Q: What is the target?

A: It is a tetrapyrrole methylase domain-containing protein from Nitrospira, or possibly one domain of it.

Q: Here is the target sequence: MGSLFLVGVPIGHPDDITIRALGILSRVDVIATEDPIATQELLRHHNLCAVLTSYGPTRIKEKVAVLIDRLQQGASVALVSDCGSPVISDPGSLLVSAAHKYSIPVHSIPGPSAVTAAMAVAGFSAEAFHFYGNMPTPTGSGKHRLAMALTHTEPTILFCQTTSCLAILEAIAKTAPRRKIALACDLTQQQETLIRGTARLILEQLKRIRLPQAITMIVAGTSR

And here is the starting minibinder, 63 residues long: RISDEEVRKFLNELLKKGYDFDFVYKPSDDGKERWATVYIYPNFKESRSGKEKDAIVVKIPLK

Structure prediction before any mutation:
């Protein structure tokens, strides 16, 4: 009946959206977004108007059922994330899985990815890498998750929030003090910063600047 | 008149509390003013239609 479009959007600079993405966003019946204001700012920057619908982790299964019903009634739906490609480290996979279950057409509209942008500038060898998604503060189960992330011989890429970034770096400084890290901060924005070094070095540099908001951390592989 | 930041705060509260809503910025019919229209659904069953009559409609005039 209707179609679901997974639309890659900018990770910062609004001109990083693709021409095809703009075309799709201008034609769908509704855009599902976790951040309606950021999405509206992107649309306004490109002189577009569209109906947005709420989409987030709170009561997500109920919202997925709503969107499936709208799709079955013939509505076209675009799913966007706040930072780059939907489904990567977000709840979009539930909607995609449900769409497949009900034989709703699903189309990818490619776009920017913080993962590939950060990896490209990090300067680590990258025939393969591990992506660990959003890394929580390293307490409880988060401590184990971080320990696992540090075991790989290939680079490991993770997102972290500003509020947890320092704690993650402190934990790495204690358990892997010589590990090389690239911290890619606010990529594509005016305040973009790349900080490379050990966790201790990066912690020292972070004391001198305003803490970044969009953080992709790349941990070099262990040499064994 | 209401700022974009005040609208952002309102929408974020709706998201945090798990409300289901649709949202659009549209110019007025004459194109001279901007409005944010929020369609708040009392429960998810009513949102399945996407019909305005099933929503609480909040229209917000913008700067």
């Amino acid at each position: 009946m209707g179609s679901l479009f997974l639309v890659g959007v900018p990770i910062g600079h609004p001109d990083d959206i693709t021409i095809r993405a703009l075309g799709i966003l201008s034609r769908v019946d509704v855009i599902a977004t976790e951040d309606p204001i950021a999405t509206q700012e992107l649309l306004r920057h490109h002189n577009l108007c569209a109906v947005l619908t709420s989409y987030g982790p709170t009561r997500i299964k109920e919202k997925v059922a709503v969107l499936i019903d709208r799709l079955q009634q013939g509505a076209s739906v675009a799913l966007v994330s706040d930072c780059g490609s939907p489904v990567i480290s977000d709840p979009g996979s539930l909607l995609v899985s449900a769409a497949h279950k009900y034989s709703i057409p699903v189309h990818s509209i490619p776009g920017p990815s913080a993962v590939t942008a950060a990896m490209a500038v990090a300067g680590f060898s990258a025939e393969a890498f591990h992506f660990y998604g959003n890394m929580p503060t390293p307490t409880g189960s988060g401590k184990h998750r971080l320990a696992m992330a540090l075991t790989h011989t290939e680079p490991t890429i993770l997102f972290c929030q500003t509020t947890s970034c320092l704690a993650i770096l402190e934990a790495i400084a204690k358990t892997a003090p010589r590990r090389k890290i690239a911290l890619a901060c606010d990529l594509t924005q005016q305040q973009e910063t790349l900080i490379r070094g050990t966790a201790r070095l990066i912690l020292e540099q972070l004391k001198r600047i305003r803490l970044p908001q969009a953080i992709t951390m790349i941990v070099a592989g262990t040499s064994r | 008149r209401i700022s974009d930041e005040e609208v952002r705060k309102f929408l974020n509260e709706l998201l945090k509390k798990g409300y289901d809503f649709d949202f659009v910025y549209k110019p007025s019919d004459d194109g001279k003013e901007r409005w944010a229209t929020v369609y708040i659904y009392p429960n998810f069953k009513e949102s399945r239609s996407g019909k305005e009559k099933d929503a609480i409609v909040v229209k917000i005039p913008l700067k």

Where do they meet?

A: All structures and binding effects here come from prediction, not measurement. The site centers on a target strand, Leu52 to Ser54, which pairs with the binder's first strand. On one side, the target's Pro36 and Ile37 meet the binder's first helix. On the other, a target helix bearing Lys63, Val66 and Arg70 meets the binder's second helix. Each variant is compared with the template, meaning the best design so far.

Q: What happens on changing the binder's aspartate 20 to alanine, in the first strand?

A: Predicted binding is reduced. Asp20 rests against the target's Lys63 and forms a salt bridge with it. Alanine has neither charge nor a polar tip, which may explain the loss, but the variant cannot be placed reliably on the target, so its contacts are unknown.

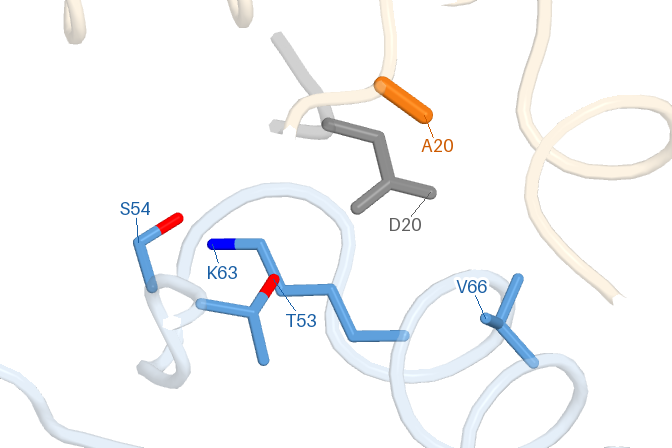
Aspartate 20 to alanine, with the old side chain in gray, the new one in orange, and target residues Thr53, Ser54, Lys63 and Val66 in blue. The close-ups each come from a single predicted structure, whose polar contacts are dashed; a bond that most other predictions lack is treated as absent in the text.

Q: And aspartate 20 to glutamine?

A: Predicted binding is essentially unchanged. The salt bridge goes, but glutamine hydrogen-bonds to the target's Thr53, Ser54 and Lys63 and touches Val66, while the binder's Tyr19 gains backbone hydrogen bonds. These neutral bonds appear to make up for the charge pair.

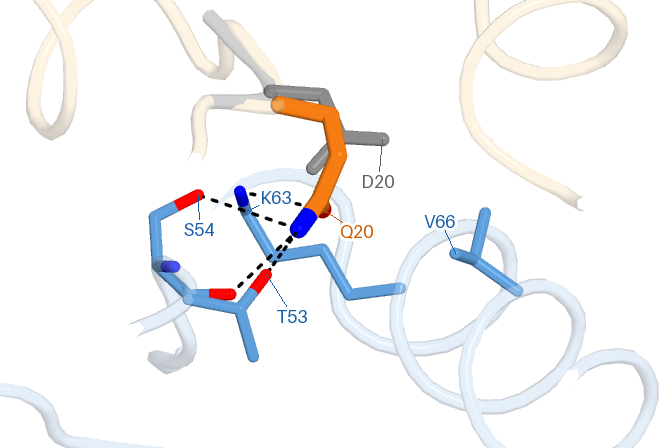
Aspartate 20 to glutamine, with target Thr53, Ser54, Lys63 and Val66.

Q: What about leucine 62 to isoleucine, in a loop near the binder's end?

A: The calculation has no real preference. Neither side chain keeps steady contact with the target. Elsewhere, binder Arg8 gains a salt bridge to target Glu41 and binder Leu11 leaves target Pro36, with no apparent net effect.

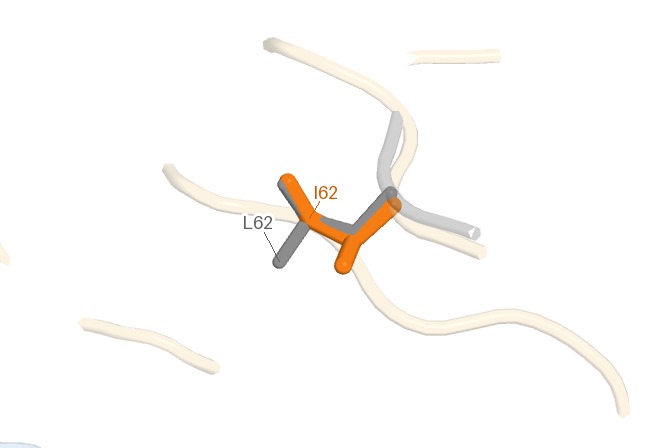
Leucine 62 to isoleucine, with no target residue near enough to draw.

Q: How does lysine 17 to alanine fare, in the first helix?

A: It leaves predicted binding about the same. Both residues only graze the target's Thr58, so the long, charged side chain probably contributes little.

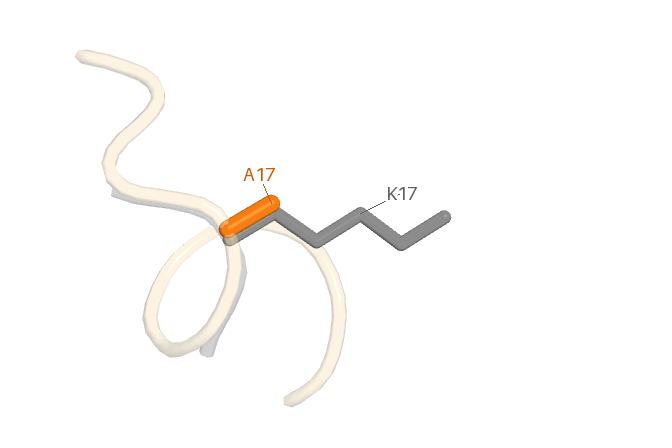
Lysine 17 to alanine, with no target residue close enough to show.

Q: What does aspartate 20 to tyrosine do?

A: The calculation disfavors it. The template's salt bridge to target Lys63 is no longer possible, and no dependable bound arrangement emerges. A bulky ring may fit poorly where aspartate and glutamine make compact polar contacts.

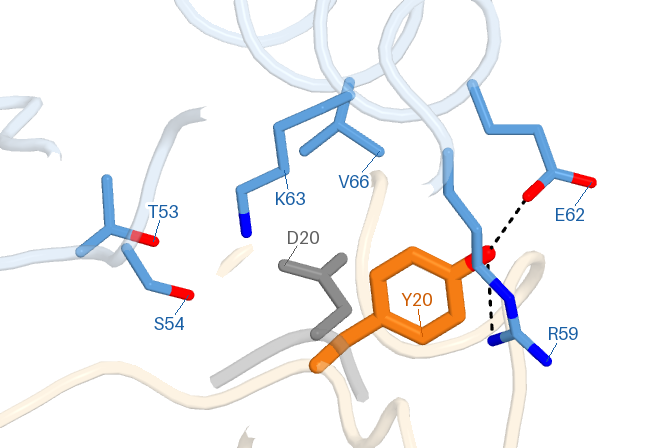
Aspartate 20 to tyrosine, with target Thr53, Ser54, Arg59, Glu62, Lys63 and Val66.

Q: Further along that strand, what about aspartate 22 to proline?

A: Predicted binding is greatly reduced. Asp22 hydrogen-bonds to the target's Thr53 and pairs with its Arg70, whereas the variant's placement is uncertain. Proline lacks a backbone amide hydrogen and restricts the chain's shape, so it probably distorts the pairing strand.

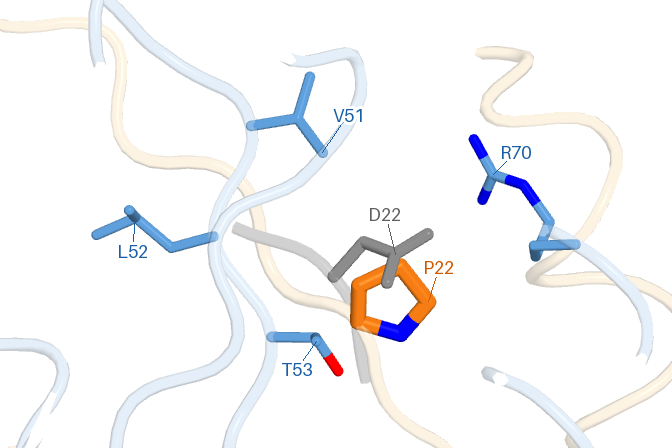
Aspartate 22 to proline, with target Val51, Leu52, Thr53 and Arg70.

Q: And next door, phenylalanine 21 to lysine?

A: This is strongly disfavored by the calculation. Phe21 lies against the target's Pro36 and Ser54, and its backbone hydrogen-bonds to the target strand. The variant yields no trustworthy contacts to compare. One possibility is that a positive charge is unwelcome near the target's Arg59 and Lys63.

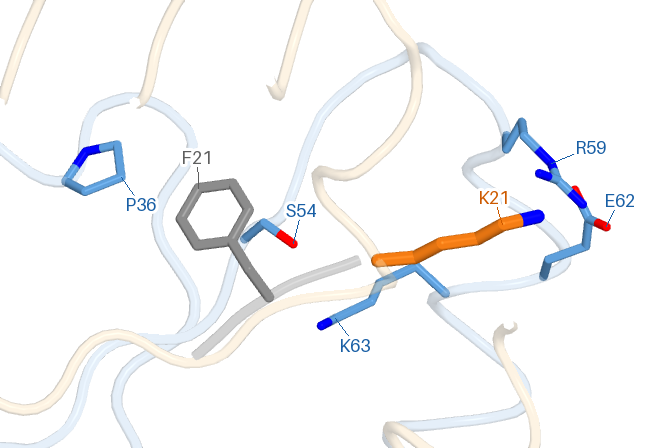
Phenylalanine 21 to lysine, laid onto the template's pose, with target Pro36, Ser54, Arg59, Glu62 and Lys63.

Q: What comes of phenylalanine 23 to tyrosine, in the same strand?

A: Predicted binding is greatly improved, and this variant becomes the template. Tyrosine keeps phenylalanine's packing against the target's Pro36, Gln40 and Leu52, along with the backbone hydrogen bond to Leu52, and also reaches Ile37. The added hydroxyl seems to extend the fit across this partly polar patch without sacrificing the ring.

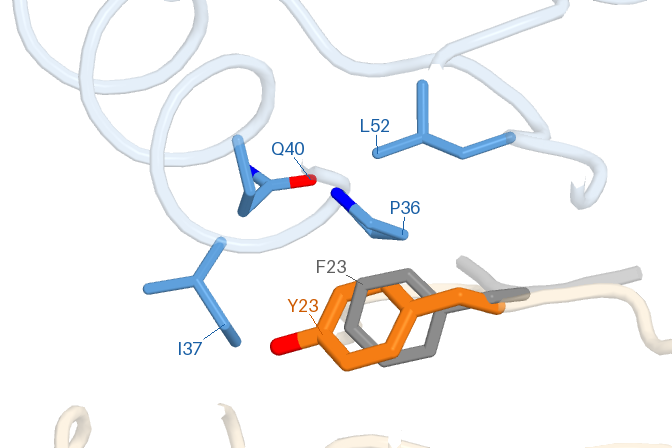
Phenylalanine 23 to tyrosine, with target Pro36, Ile37, Gln40 and Leu52.

Q: On that template, what about aspartate 20 to glutamate?

A: Predicted binding falls sharply. Glutamate keeps the salt bridge to target Lys63 and adds one to Arg70, while binder Lys16 loses a backbone hydrogen bond to target Thr58. These contacts do not explain so large a drop. Nor does length alone, since glutamine is tolerated on the earlier template.

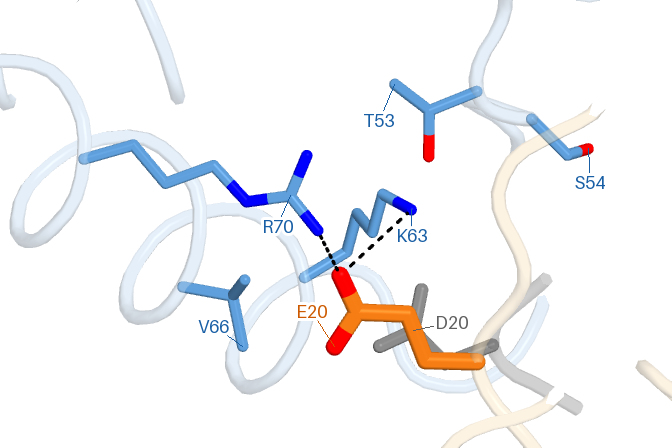
Aspartate 20 to glutamate, with target Thr53, Ser54, Lys63, Val66 and Arg70.

Q: In the first helix, how does arginine 8 to histidine compare?

A: The two come out about level in the calculation. Arginine forms a salt bridge with the target's Asp35 and leans on Ile37, while histidine hardly reaches either. Contacts shift elsewhere, and gains such as binder Tyr25 against target Arg44 may offset the losses.

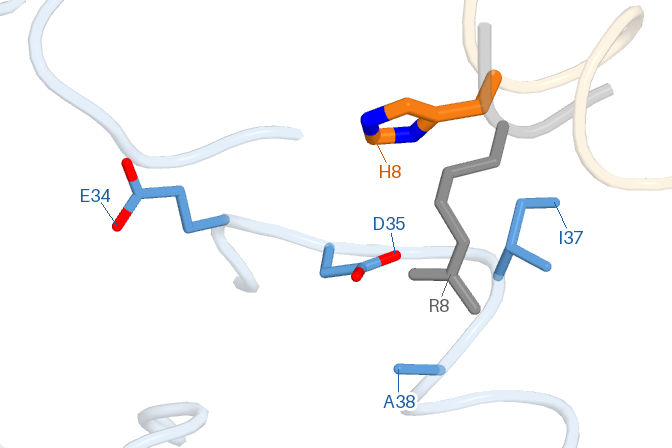
Arginine 8 to histidine, with target Glu34, Asp35, Ile37 and Ala38.

Q: What about phenylalanine 21 to glutamate?

A: Predicted binding is practically unchanged. The ring's packing on target Pro36 and Ser54 disappears, but glutamate hydrogen-bonds to Ser54 and keeps the backbone bond to Thr53. The ring thus seems dispensable here. The contrast with lysine suggests that the sign of the charge matters, although the two templates differ.

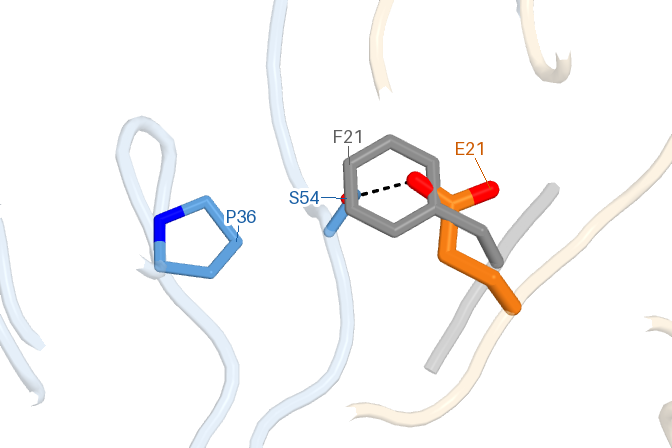
Phenylalanine 21 to glutamate, with target Pro36 and Ser54.

Q: And valine 24 to lysine, also in the first strand?

A: That replacement reduces predicted binding. Valine sits against the target's Val51, whereas lysine finds no lasting partner. A branched, nonpolar residue suits both a strand and a hydrophobic neighbor, and a flexible, charged one likely serves less well.

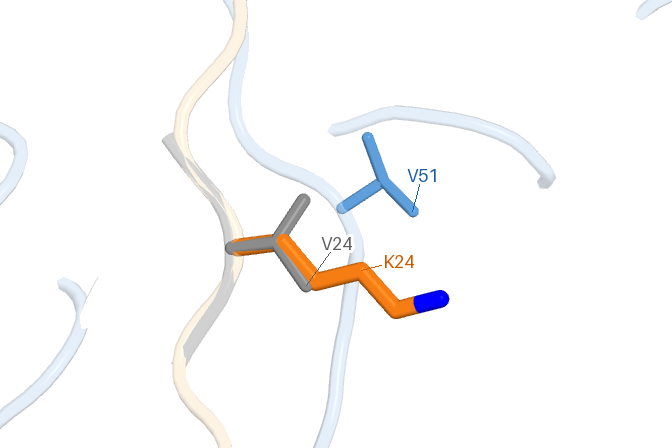
Valine 24 to lysine, with target Val51.

Q: In the second helix, what does arginine 48 to histidine do?

A: It makes little difference to predicted binding. In this template arginine touches the target's Val66 and Asp69, and histidine retains only Asp69. The longer reach apparently adds little.

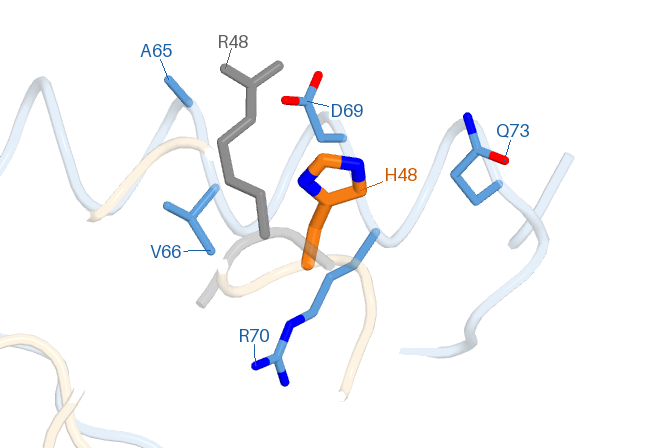
Arginine 48 to histidine, with target Ala65, Val66, Asp69, Arg70 and Gln73.

Q: How about aspartate 22 to serine?

A: It is neither favored nor disfavored by the calculation. The hydrogen bond to target Thr53 is lost, and serine merely brushes Val51 and Leu52. This tolerance suggests that proline's cost at this position comes from the backbone more than from losing aspartate.

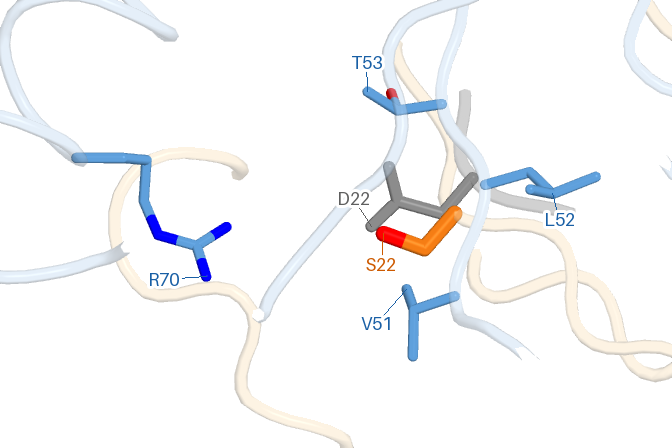
Aspartate 22 to serine, with target Val51, Leu52, Thr53 and Arg70.

Q: What happens with glycine 18 to isoleucine, in the loop before the first strand?

A: There is a large reduction in predicted binding. Glycine skims the target's Thr58 and Arg59, and isoleucine presses against Arg59. Binder Lys16 and Phe21 lose backbone hydrogen bonds to the target, but they also do so in tolerated variants. More plausibly, the turn needs glycine's small size or unusual backbone freedom.

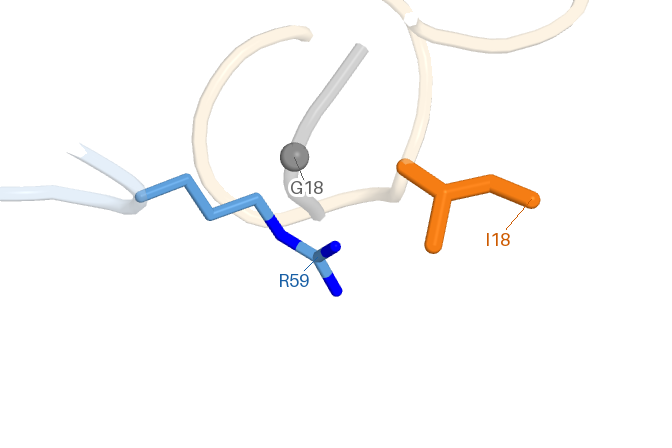
Glycine 18 to isoleucine, with the old binder laid onto the new pose beside target Arg59.

Q: And aspartate 4 to leucine, early in the first helix?

A: Predicted binding is improved, and the replacement joins Tyr23 in a new template. Aspartate sits near the target's Glu41, a like charge, while leucine nestles against both Ile37 and Glu41. Trading repulsion for nonpolar packing is the likely benefit. Among other shifts, binder Tyr23 gains a hydrogen bond to target Gln40, and binder Leu11 leaves target Ile37.

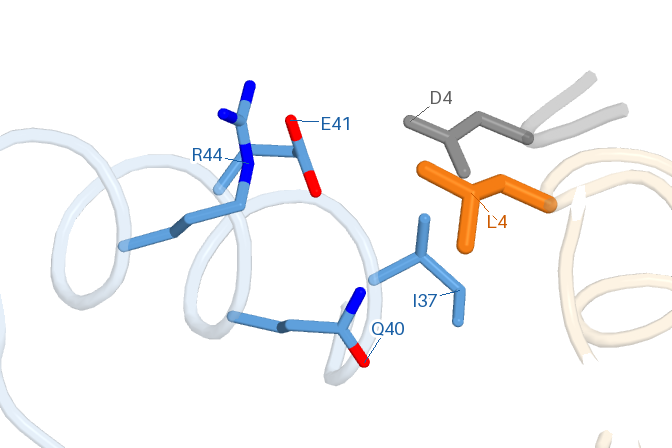
Aspartate 4 to leucine, with target Ile37, Gln40, Glu41 and Arg44.

Q: What about phenylalanine 44 to tyrosine, in the binder's second helix?

A: Predicted binding holds steady, so the template keeps phenylalanine. Either ring lies against the target's Arg59, Glu62, Lys63 and Val66. Binder Asp20 gains a hydrogen bond to target Ser54, but the new hydroxyl has no evident partner.

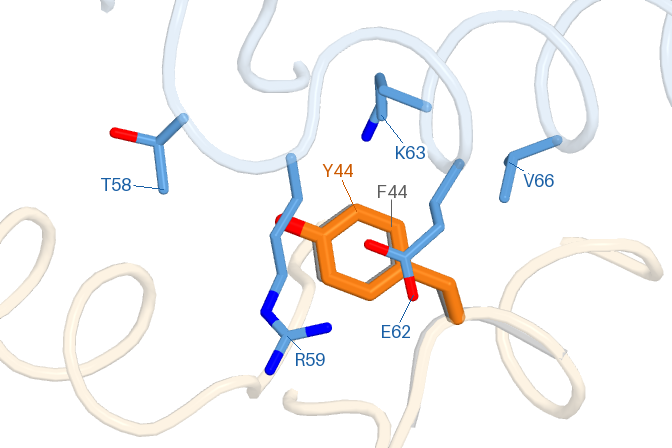
Phenylalanine 44 to tyrosine, with target Thr58, Arg59, Glu62, Lys63 and Val66.

Q: Which design is best overall?

A: The one combining phenylalanine 23 to tyrosine with aspartate 4 to leucine. Its predicted binding is greatly improved over the start, and its interface is modelled with confidence.

Its sequence is: RISLEEVRKFLNELLKKGYDFDYVYKPSDDGKERWATVYIYPNFKESRSGKEKDAIVVKIPLK

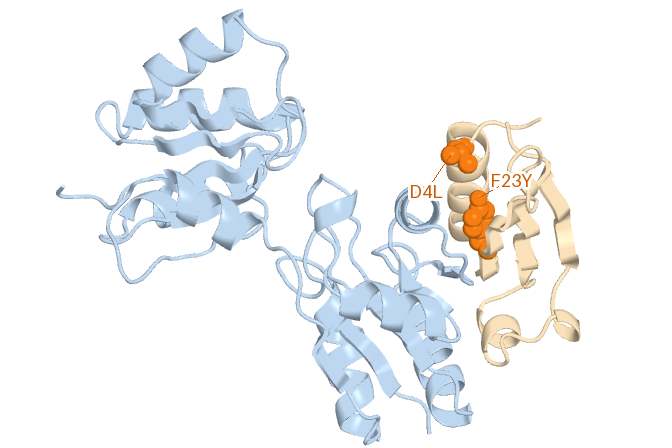
The whole final complex, with the target in pale blue, the binder in pale orange, and side chains that differ from the start as orange spheres.

Q: So what does this target want from a binder?

A: The predictions favor a binder strand paired with the target's strand, with packing on both sides. Around the target's Ile37, they prefer tyrosine at binder position 23, offering a ring and a hydroxyl, and nonpolar leucine at position 4, where an acid would face the target's Glu41. On the other side, either phenylalanine or tyrosine at binder position 44 covers the target helix.

Along the binder strand, position 20 does best with aspartate or glutamine facing the target's Lys63, and position 24 with nonpolar valine against its Val51. Position 21 accepts phenylalanine or glutamate, and position 22 aspartate or serine. The binder's Arg8 and Arg48 can each give way to histidine, and its positions 17 and 62 appear to matter little.

The calculations argue against proline at binder position 22, lysine at 21 or 24, bulky isoleucine in place of Gly18, and alanine, tyrosine or even glutamate at 20. Overall, they favor an undisturbed strand and turn, with fuller packing around the target's Ile37, over additional salt bridges.